Minibinder design against the ribonuclease VapC

The surface covered by the binder was a stretch of helices and connecting loops on VapC, a ribonuclease from the Terrabacteria group. It combined a patch of leucine, valine and alanine side chains with several acidic residues and exposed backbone. The starting minibinder, 83 residues long, met it with its second and third helices and its C-terminal loop. All structures and outcomes here were computed, with each effect taken from a comparison of predicted interfaces, and none was measured.

Target sequence: MTIVVDASFVVAALVDSGPVGTWADRTLESDDLAAPHLMPVEAANILRRAAQSGQITGDAASLVHADLLALSVVYFSYEPFGTRVWELRDNVTCYDAWYVALAEYLDTSMATLDRKLTKASGVRCSFLTPPKED

Starting binder: MSLKERIEREYRIVKRLYERGDPADTEEIFASRFALRDAYNEARAGGELTEAEERKYSDRVREGRFLTLSFVSGQPDFSHVVR

Backbone model:
Amino acid sequence: MTIVVDASFVVAALVDSGPVGTWADRTLESDDLAAPHLMPVEAANILRRAAQSGQITGDAASLVHADLLALSVVYFSYEPFGTRVWELRDNVTCYDAWYVALAEYLDTSMATLDRKLTKASGVRCSFLTPPKED
Amino acid sequence: MSLKERIEREYRIVKRLYERGDPADTEEIFASRFALRDAYNEARAGGELTEAEERKYSDRVREGRFLTLSFVSGQPDFSHVVR
Repeated sequence: MTIVVDASFVVAALVDSGPVGTWADRTLESDDLAAPHLMPVEAANILRRAAQSGQITGDAASLVHADLLALSVVYFSYEPFGTRVWELRDNVTCYDAWYVALAEYLDTSMATLDRKLTKASGVRCSFLTPPKED
Repeated sequence: MSLKERIEREYRIVKRLYERGDPADTEEIFASRFALRDAYNEARAGGELTEAEERKYSDRVREGRFLTLSFVSGQPDFSHVVR
């Protein structure tokens, strides 16, 4: 089974040592992975900001970026999804709409940490989100 | 040496180097951590692992990642690195 993965989910799988990261990493292992070409750029930028803010060291960020590049992901171009992204533009950002449109096309789930995205009007995919803590 | 034996060997090396904490070992801990990941990926792709073995060895690969991150950073906790 293939799932669509967003950048924060992937970064959590690679860097978060807590329950969310453990869940994300096990989810990554369970399925084949798909993403828009945007995903690794967004993930790299998350790592860059985390290093700049001191949340991780530069060396740790570089190591995680190497792991990101080693993930076996099937990447998709924007153009085939552009019409659907444009249809969704009033309900979600076009960044998120690309992931949603891809998940709809593949008839599968989008794995995300963003619970608010799961409530957006007009989306036709399912979501995988972290289990509630406590 | 089987892929399972390589997984165990590289895991032990990562743990040993982490416990020593000697910065001179930086290249060696990286090499062993990547060898651990690669051996696991090869074993999984070849259908060599039971479900229980996949869980055990994936946990070792994940632990090796965080030991190596802690080794290079001095940080024990990497929660909340999200967008």

The first variant was R62E, in the binder's third helix. R62 had hydrogen-bonded to the backbone of target A13, D16 and G21, rested against T22 and formed a salt bridge with D25. Against the starting design, R62E was predicted to lose heavily on binding. The model could not place the variant reliably. Glutamate cannot donate hydrogen bonds to backbone carbonyls and would probably repel target D25. The starting design was kept.

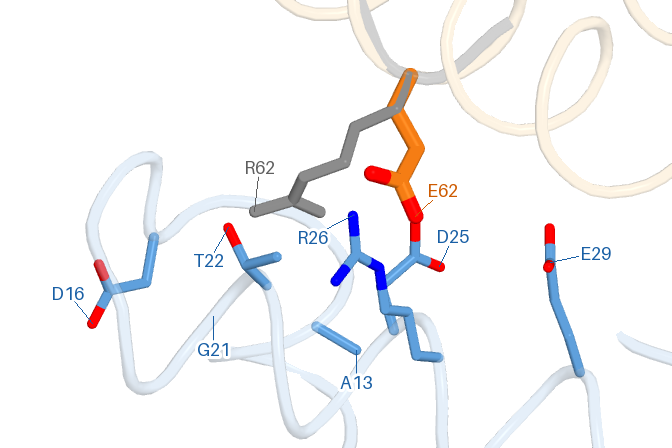
R62E laid onto the earlier pose near target A13, D16, G21 and D25, with the old side chain gray, the new one orange and target residues blue. Throughout, dashed lines are the polar contacts of just the one model drawn; the description keeps to bonds found in a majority of the models.

F78W enlarged a residue in the binder's C-terminal loop that lay against target V15 and I56. Under this replacement, the predicted affinity barely moved. Tryptophan kept those partners and reached target A60 and V64, while binder S73 lost touch with target T57. The site seemed to accept a bigger ring without rewarding it, and F78 stayed.

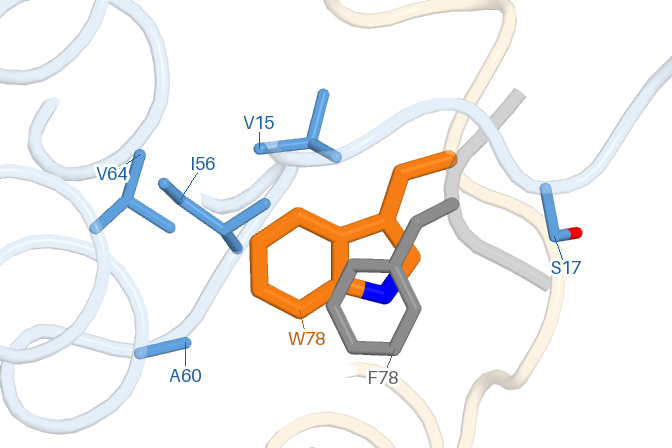
F78W with target V15, I56, A60 and V64.

F34S, in the second helix, removed a ring that leaned on target L63. The binder bearing it was predicted to engage the target about as tightly as the starting design. Serine made no lasting contact, which suggested that the ring had contributed little. The replacement was not kept.

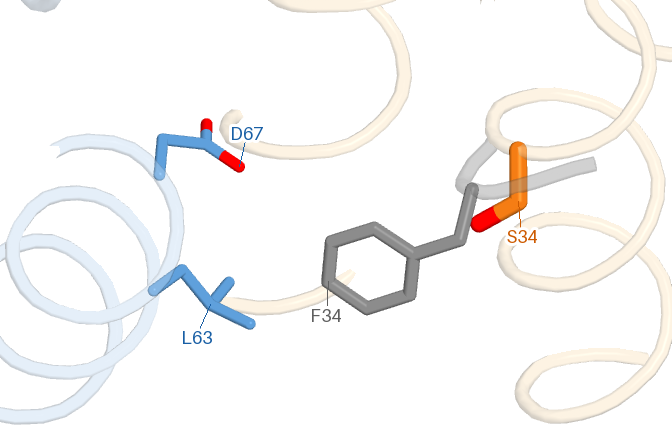
F34S with target L63 and D67.

F34M exchanged the same ring beside target L63 for a flexible hydrophobic chain. Checked in silico, it looked like a wash. Methionine also found no regular partner. With both a small polar residue and a larger nonpolar one tolerated, this position appeared peripheral, and F34 remained.

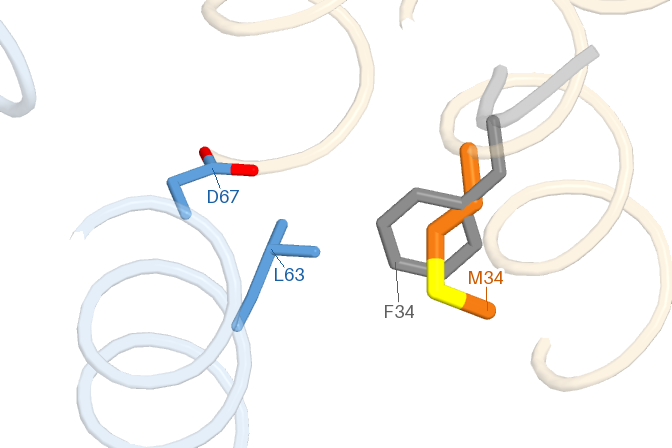
F34M with target L63 and D67.

S79E changed a binder loop residue that only grazed target D16 and S17. In this model, it left the binder no better or worse at binding. E79 lay against target G18, and new backbone hydrogen bonds linked binder residues 78 and 79 to target S17 and binder V81 to target Q55. The added contacts brought no evident benefit, and S79 was retained.

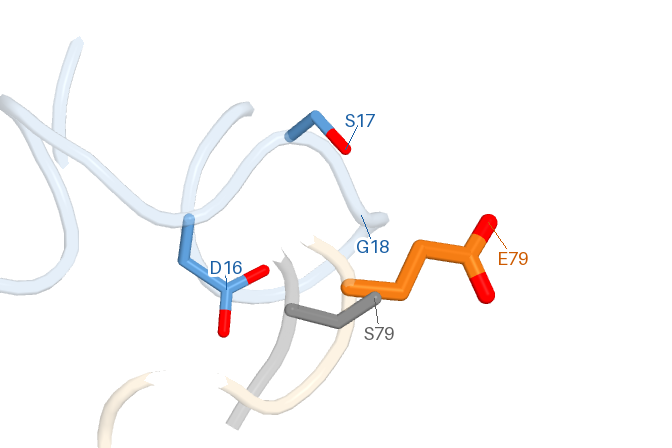
S79E with target D16, S17 and G18.

R65W replaced a third-helix arginine that hydrogen-bonded to the backbone of target A13, touched L14 and paired with D25. Scoring it suggested far poorer binding. No dependable arrangement of the complex emerged. A rigid, neutral indole cannot form the salt bridge and may have been too bulky for the space, so R65 stayed.

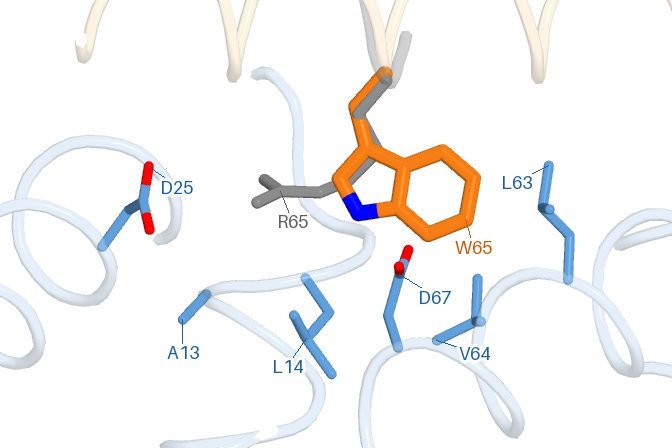
R65W laid onto the earlier pose near target A13, L14, D25 and L63.

R33Y, in the second helix, replaced an arginine that formed a salt bridge with target D67. Against the starting design, it was predicted to win on binding by a wide margin. Tyrosine lay across target L63 and D67 and hydrogen-bonded to D67. Elsewhere, binder R37 gained contact with target A70, and binder R44 and S58 made new contacts with target E29. Tyrosine probably suited this boundary because its ring could cover the leucine while its hydroxyl served the aspartate. This became the best design so far.

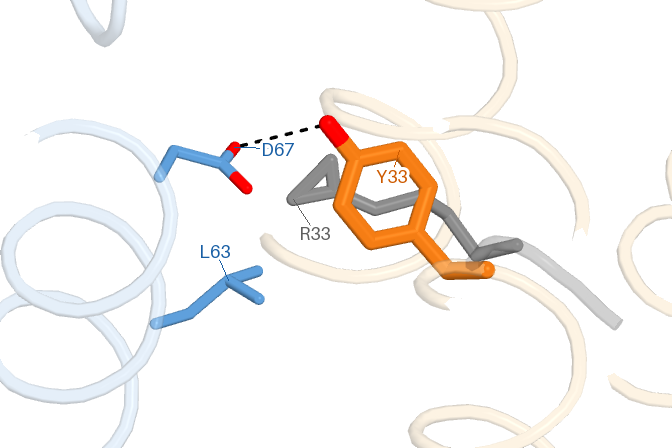
R33Y with target L63 and D67.

R37Q altered the binder residue one helical turn along, which paired with target D67 and touched A70. Under R37Q, the computed affinity fell sharply. The model no longer settled on a trustworthy complex. Glutamine can still donate hydrogen bonds, so the loss pointed to a need for arginine's charge or reach. The variant was dropped.

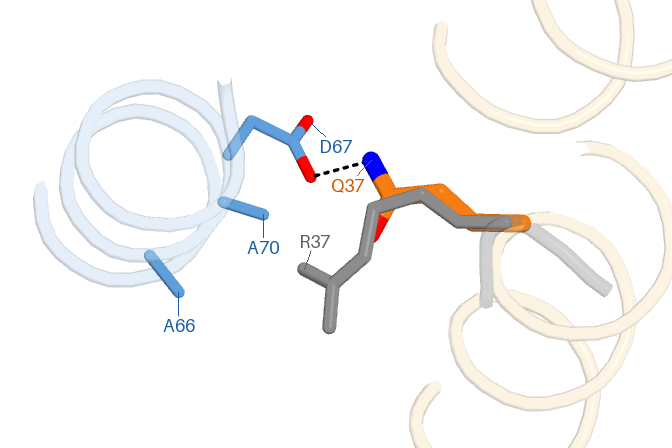
R37Q with target A66, D67 and A70.

Y40V shortened a second-helix residue that hydrogen-bonded to target E29. The binder bearing it was predicted to hold the target about as tightly as the best design so far. Valine made no regular contact, and binder R44 and R62 lost hydrogen bonds to the backbone of target E29 and G21, respectively. The tyrosine's bond appeared dispensable, but with nothing gained Y40 was kept.

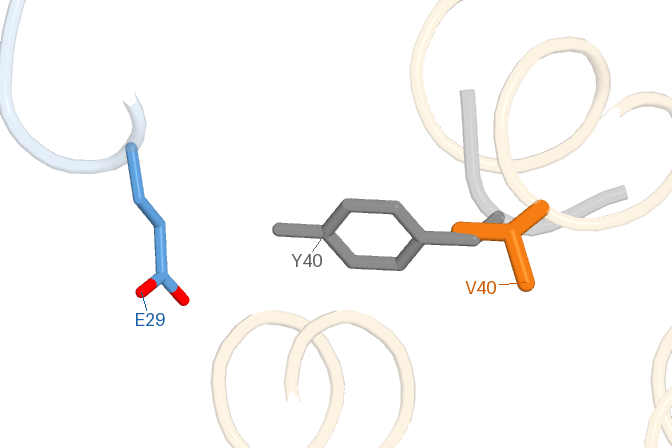
Y40V with target E29.

R37E reversed the charge of the binder arginine that met target D67 and A70. In silico, it looked like a severe downgrade. The complex could not be modelled with any certainty. Glutamate would probably repel D67, but since neutral glutamine had also fared badly, losing the arginine was the simpler explanation for both. R37 stayed.

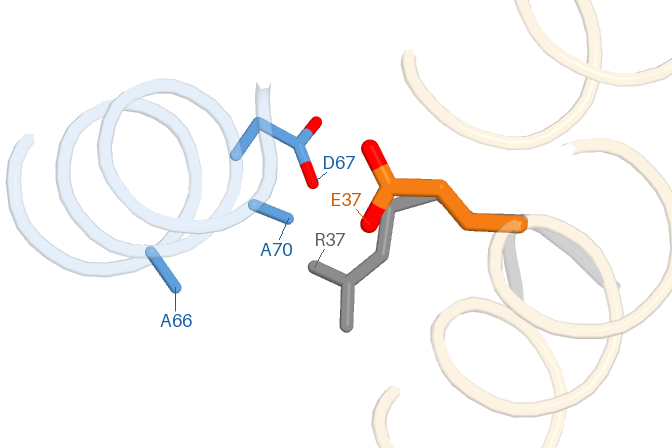
R37E laid onto the earlier pose near target A66, D67 and A70.

T68I changed a third-helix threonine that rested against target L63. In this model, it left the binder much worse at binding. Isoleucine still touched L63, and binder V82 gained a contact with target D16, so the contacts did not explain the loss. The larger side chain may have fitted poorly in a confined spot. T68 was retained.

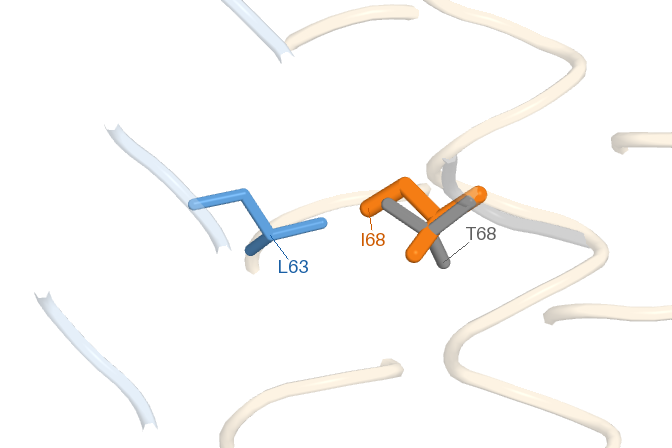
T68I with target L63.

E54R reversed the charge of a third-helix residue that had no regular partner on the target. Scoring it suggested better binding. R54 hydrogen-bonded to the backbone of target E29, and binder R44 reached the backbone of target D31, although binder R65 lost its salt bridge with target D25. The gain could have come from the new bonds or from removing a negative charge near an acidic surface. R33Y/E54R became the best design so far.

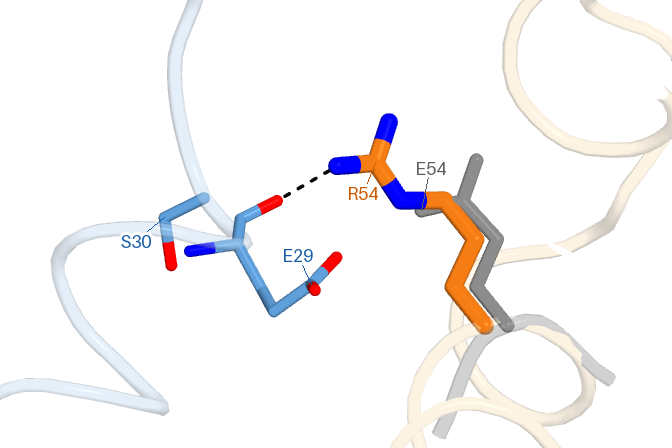
E54R with target E29 and S30.

S2T added a methyl group near the binder's N-terminus, where the serine did not engage the target. Against the best design so far, it likely tied on binding. Threonine made no contact either, as expected so far from the interface, and it was not carried forward.

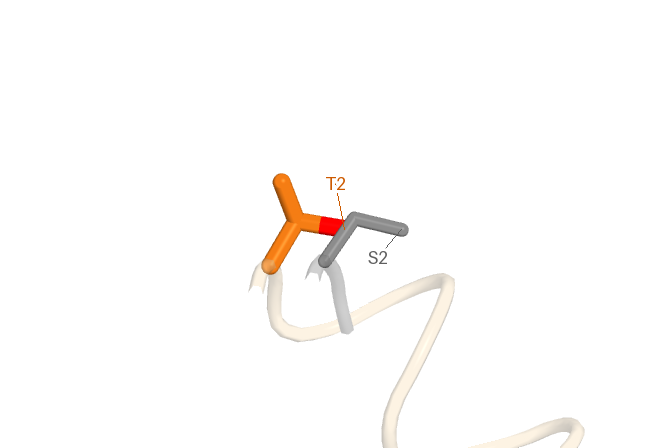
S2T, with no target residue close enough to be drawn.

R62K changed the binder arginine that hydrogen-bonded to the backbone of target A13, D16 and G21 and lay against D25. Under this replacement, the predicted affinity went down. Lysine stayed against D25 and hydrogen-bonded to target T22, but lost the backbone bonds. Binder R65 regained its salt bridge with D25, which did not make up the difference. Positive charge seemed to be only part of the requirement, with arginine's broad guanidinium group better able to bridge several carbonyls. R62 was kept.

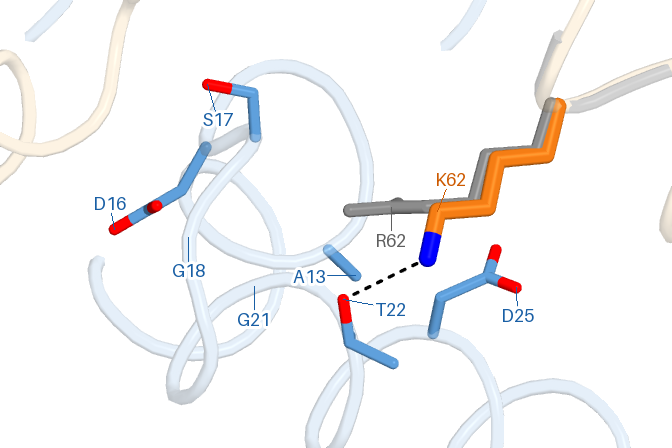
R62K with target A13, D16, G21, T22 and D25.

R54S shortened the binder arginine that hydrogen-bonded to the backbone of target E29. The binder bearing it was modelled as engaging the target about as tightly as the best design so far. Serine made no lasting contact, and binder R65 again paired with target D25. Because serine did about as well as arginine, the earlier gain probably owed more to removing the glutamate than to the new hydrogen bond. R54 remained.

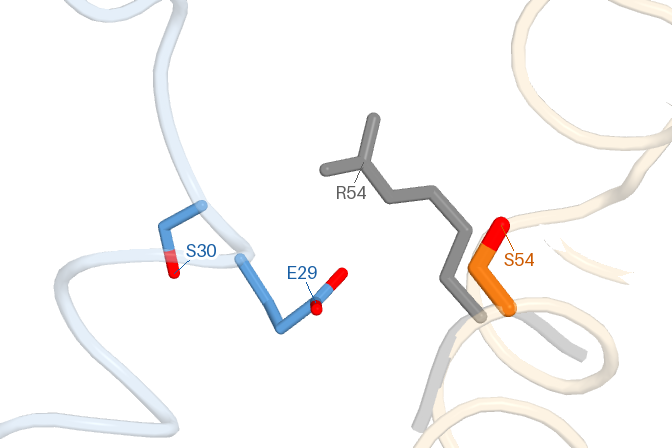
R54S with target E29 and S30.

T26K lengthened a second-helix residue that had no steady partner on the target. Checked in silico, it looked like an upgrade. Lysine lay along target D59 and formed a salt bridge with it, and binder R65 gained contact with target L63. The long, positive side chain apparently reached an acidic residue that threonine could not. T26K/R33Y/E54R became the best design so far.

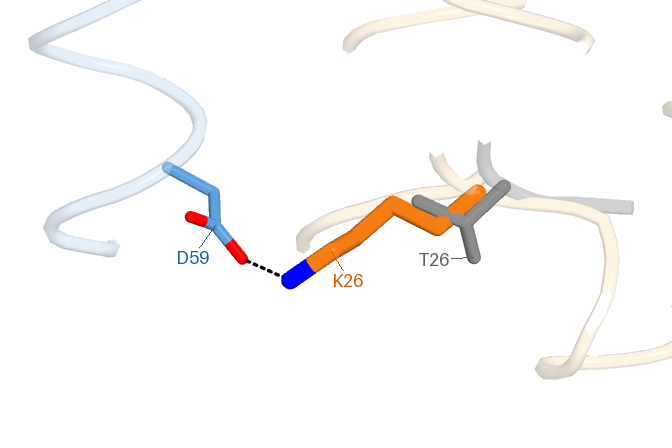
T26K with target D59.

R44K replaced a second-helix arginine that paired with target E29 and hydrogen-bonded to the backbone of E29 and D31. In this model, binding came out no better or worse. Lysine kept the salt bridge but not the backbone bonds, and binder R54 also paired with target E29. Unlike position 62, this site seemed content with either positive residue. R44 was retained.

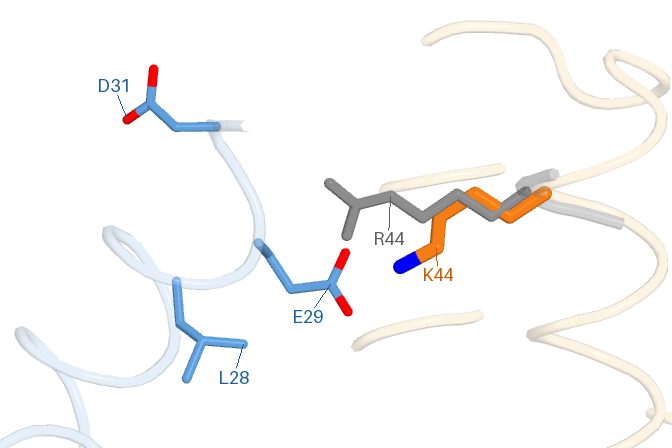
R44K with target L28, E29 and D31.

V82W enlarged a residue near the binder's C-terminus that touched target V11 and A12. Scoring it suggested essentially unchanged binding. Tryptophan kept V11, gave up A12 and reached target V15, D16 and I46. As at position 78, wider contact from the possibly flexible loop earned nothing evident, and V82 stayed.

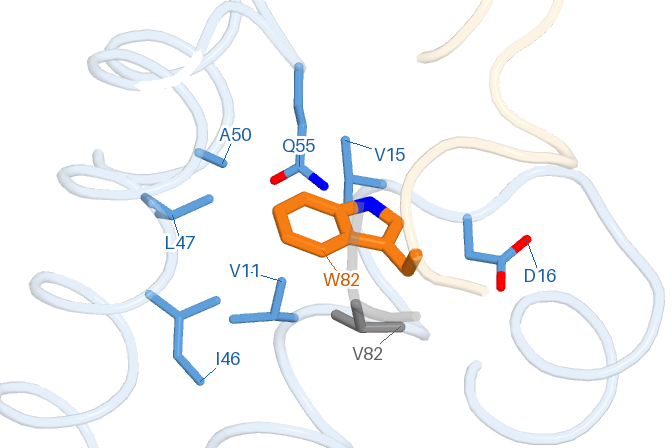
V82W with target V11, V15, D16 and I46.

D59N neutralized the binder's own D59, in the third helix, which had paired with target R26 at the start but by now only brushed it. Against the best design so far, it likely tied on binding. Asparagine had no regular partner, and binder R44 lost its bond to the backbone of target D31. The charge appeared to matter little, and the replacement was not kept.

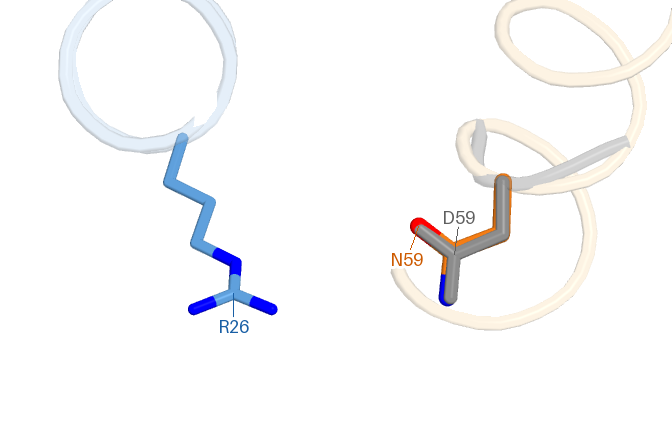
Binder D59N with target R26.

The best design overall was T26K/R33Y/E54R. It was predicted to bind far better than the starting design, and its interface was modelled with confidence.

Final binder: MSLKERIEREYRIVKRLYERGDPADKEEIFASYFALRDAYNEARAGGELTEAERRKYSDRVREGRFLTLSFVSGQPDFSHVVR

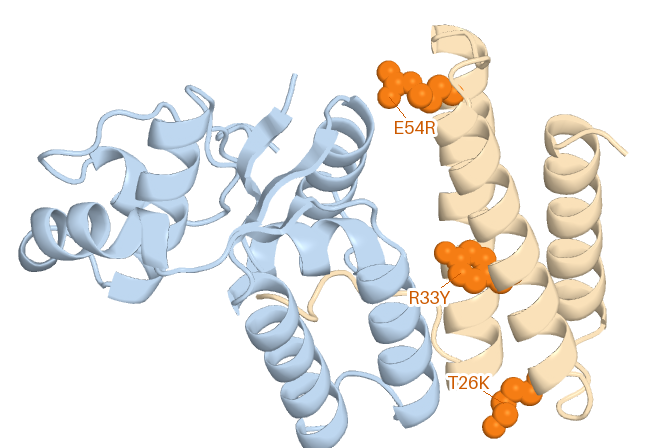
The final complex, with the target pale blue, the binder pale orange and the side chains that differ from the start as orange spheres.

The predictions favored a binder that met this target's acidic residues and exposed backbone with positive, hydrogen-bonding side chains. Binder R37, facing target D67, and R62, between target D25 and the backbone of A13 and D16, appeared to carry the interface, together with R65, which ended up bridging the backbone of target L14 and the side chain of D67. Arginine was favored at all three, and even lysine fell short at 62. Tyrosine was favored at 33, where target L63 adjoined D67, lysine at 26 opposite target D59, and a non-acidic residue at 54 near target E29. Binder F66, L69 and V72 covered much of the hydrophobic patch but were never varied, so their importance remained untested.

The predictions argued against acidic residues at binder positions 37, 54 and 62, glutamine at 37, tryptophan at 65, and isoleucine in place of the smaller threonine at 68. Positions 2, 34, 40, 44, 59, 78, 79 and 82 tolerated the replacements tried, and extra contacts from the C-terminal loop brought no predicted gain in binding.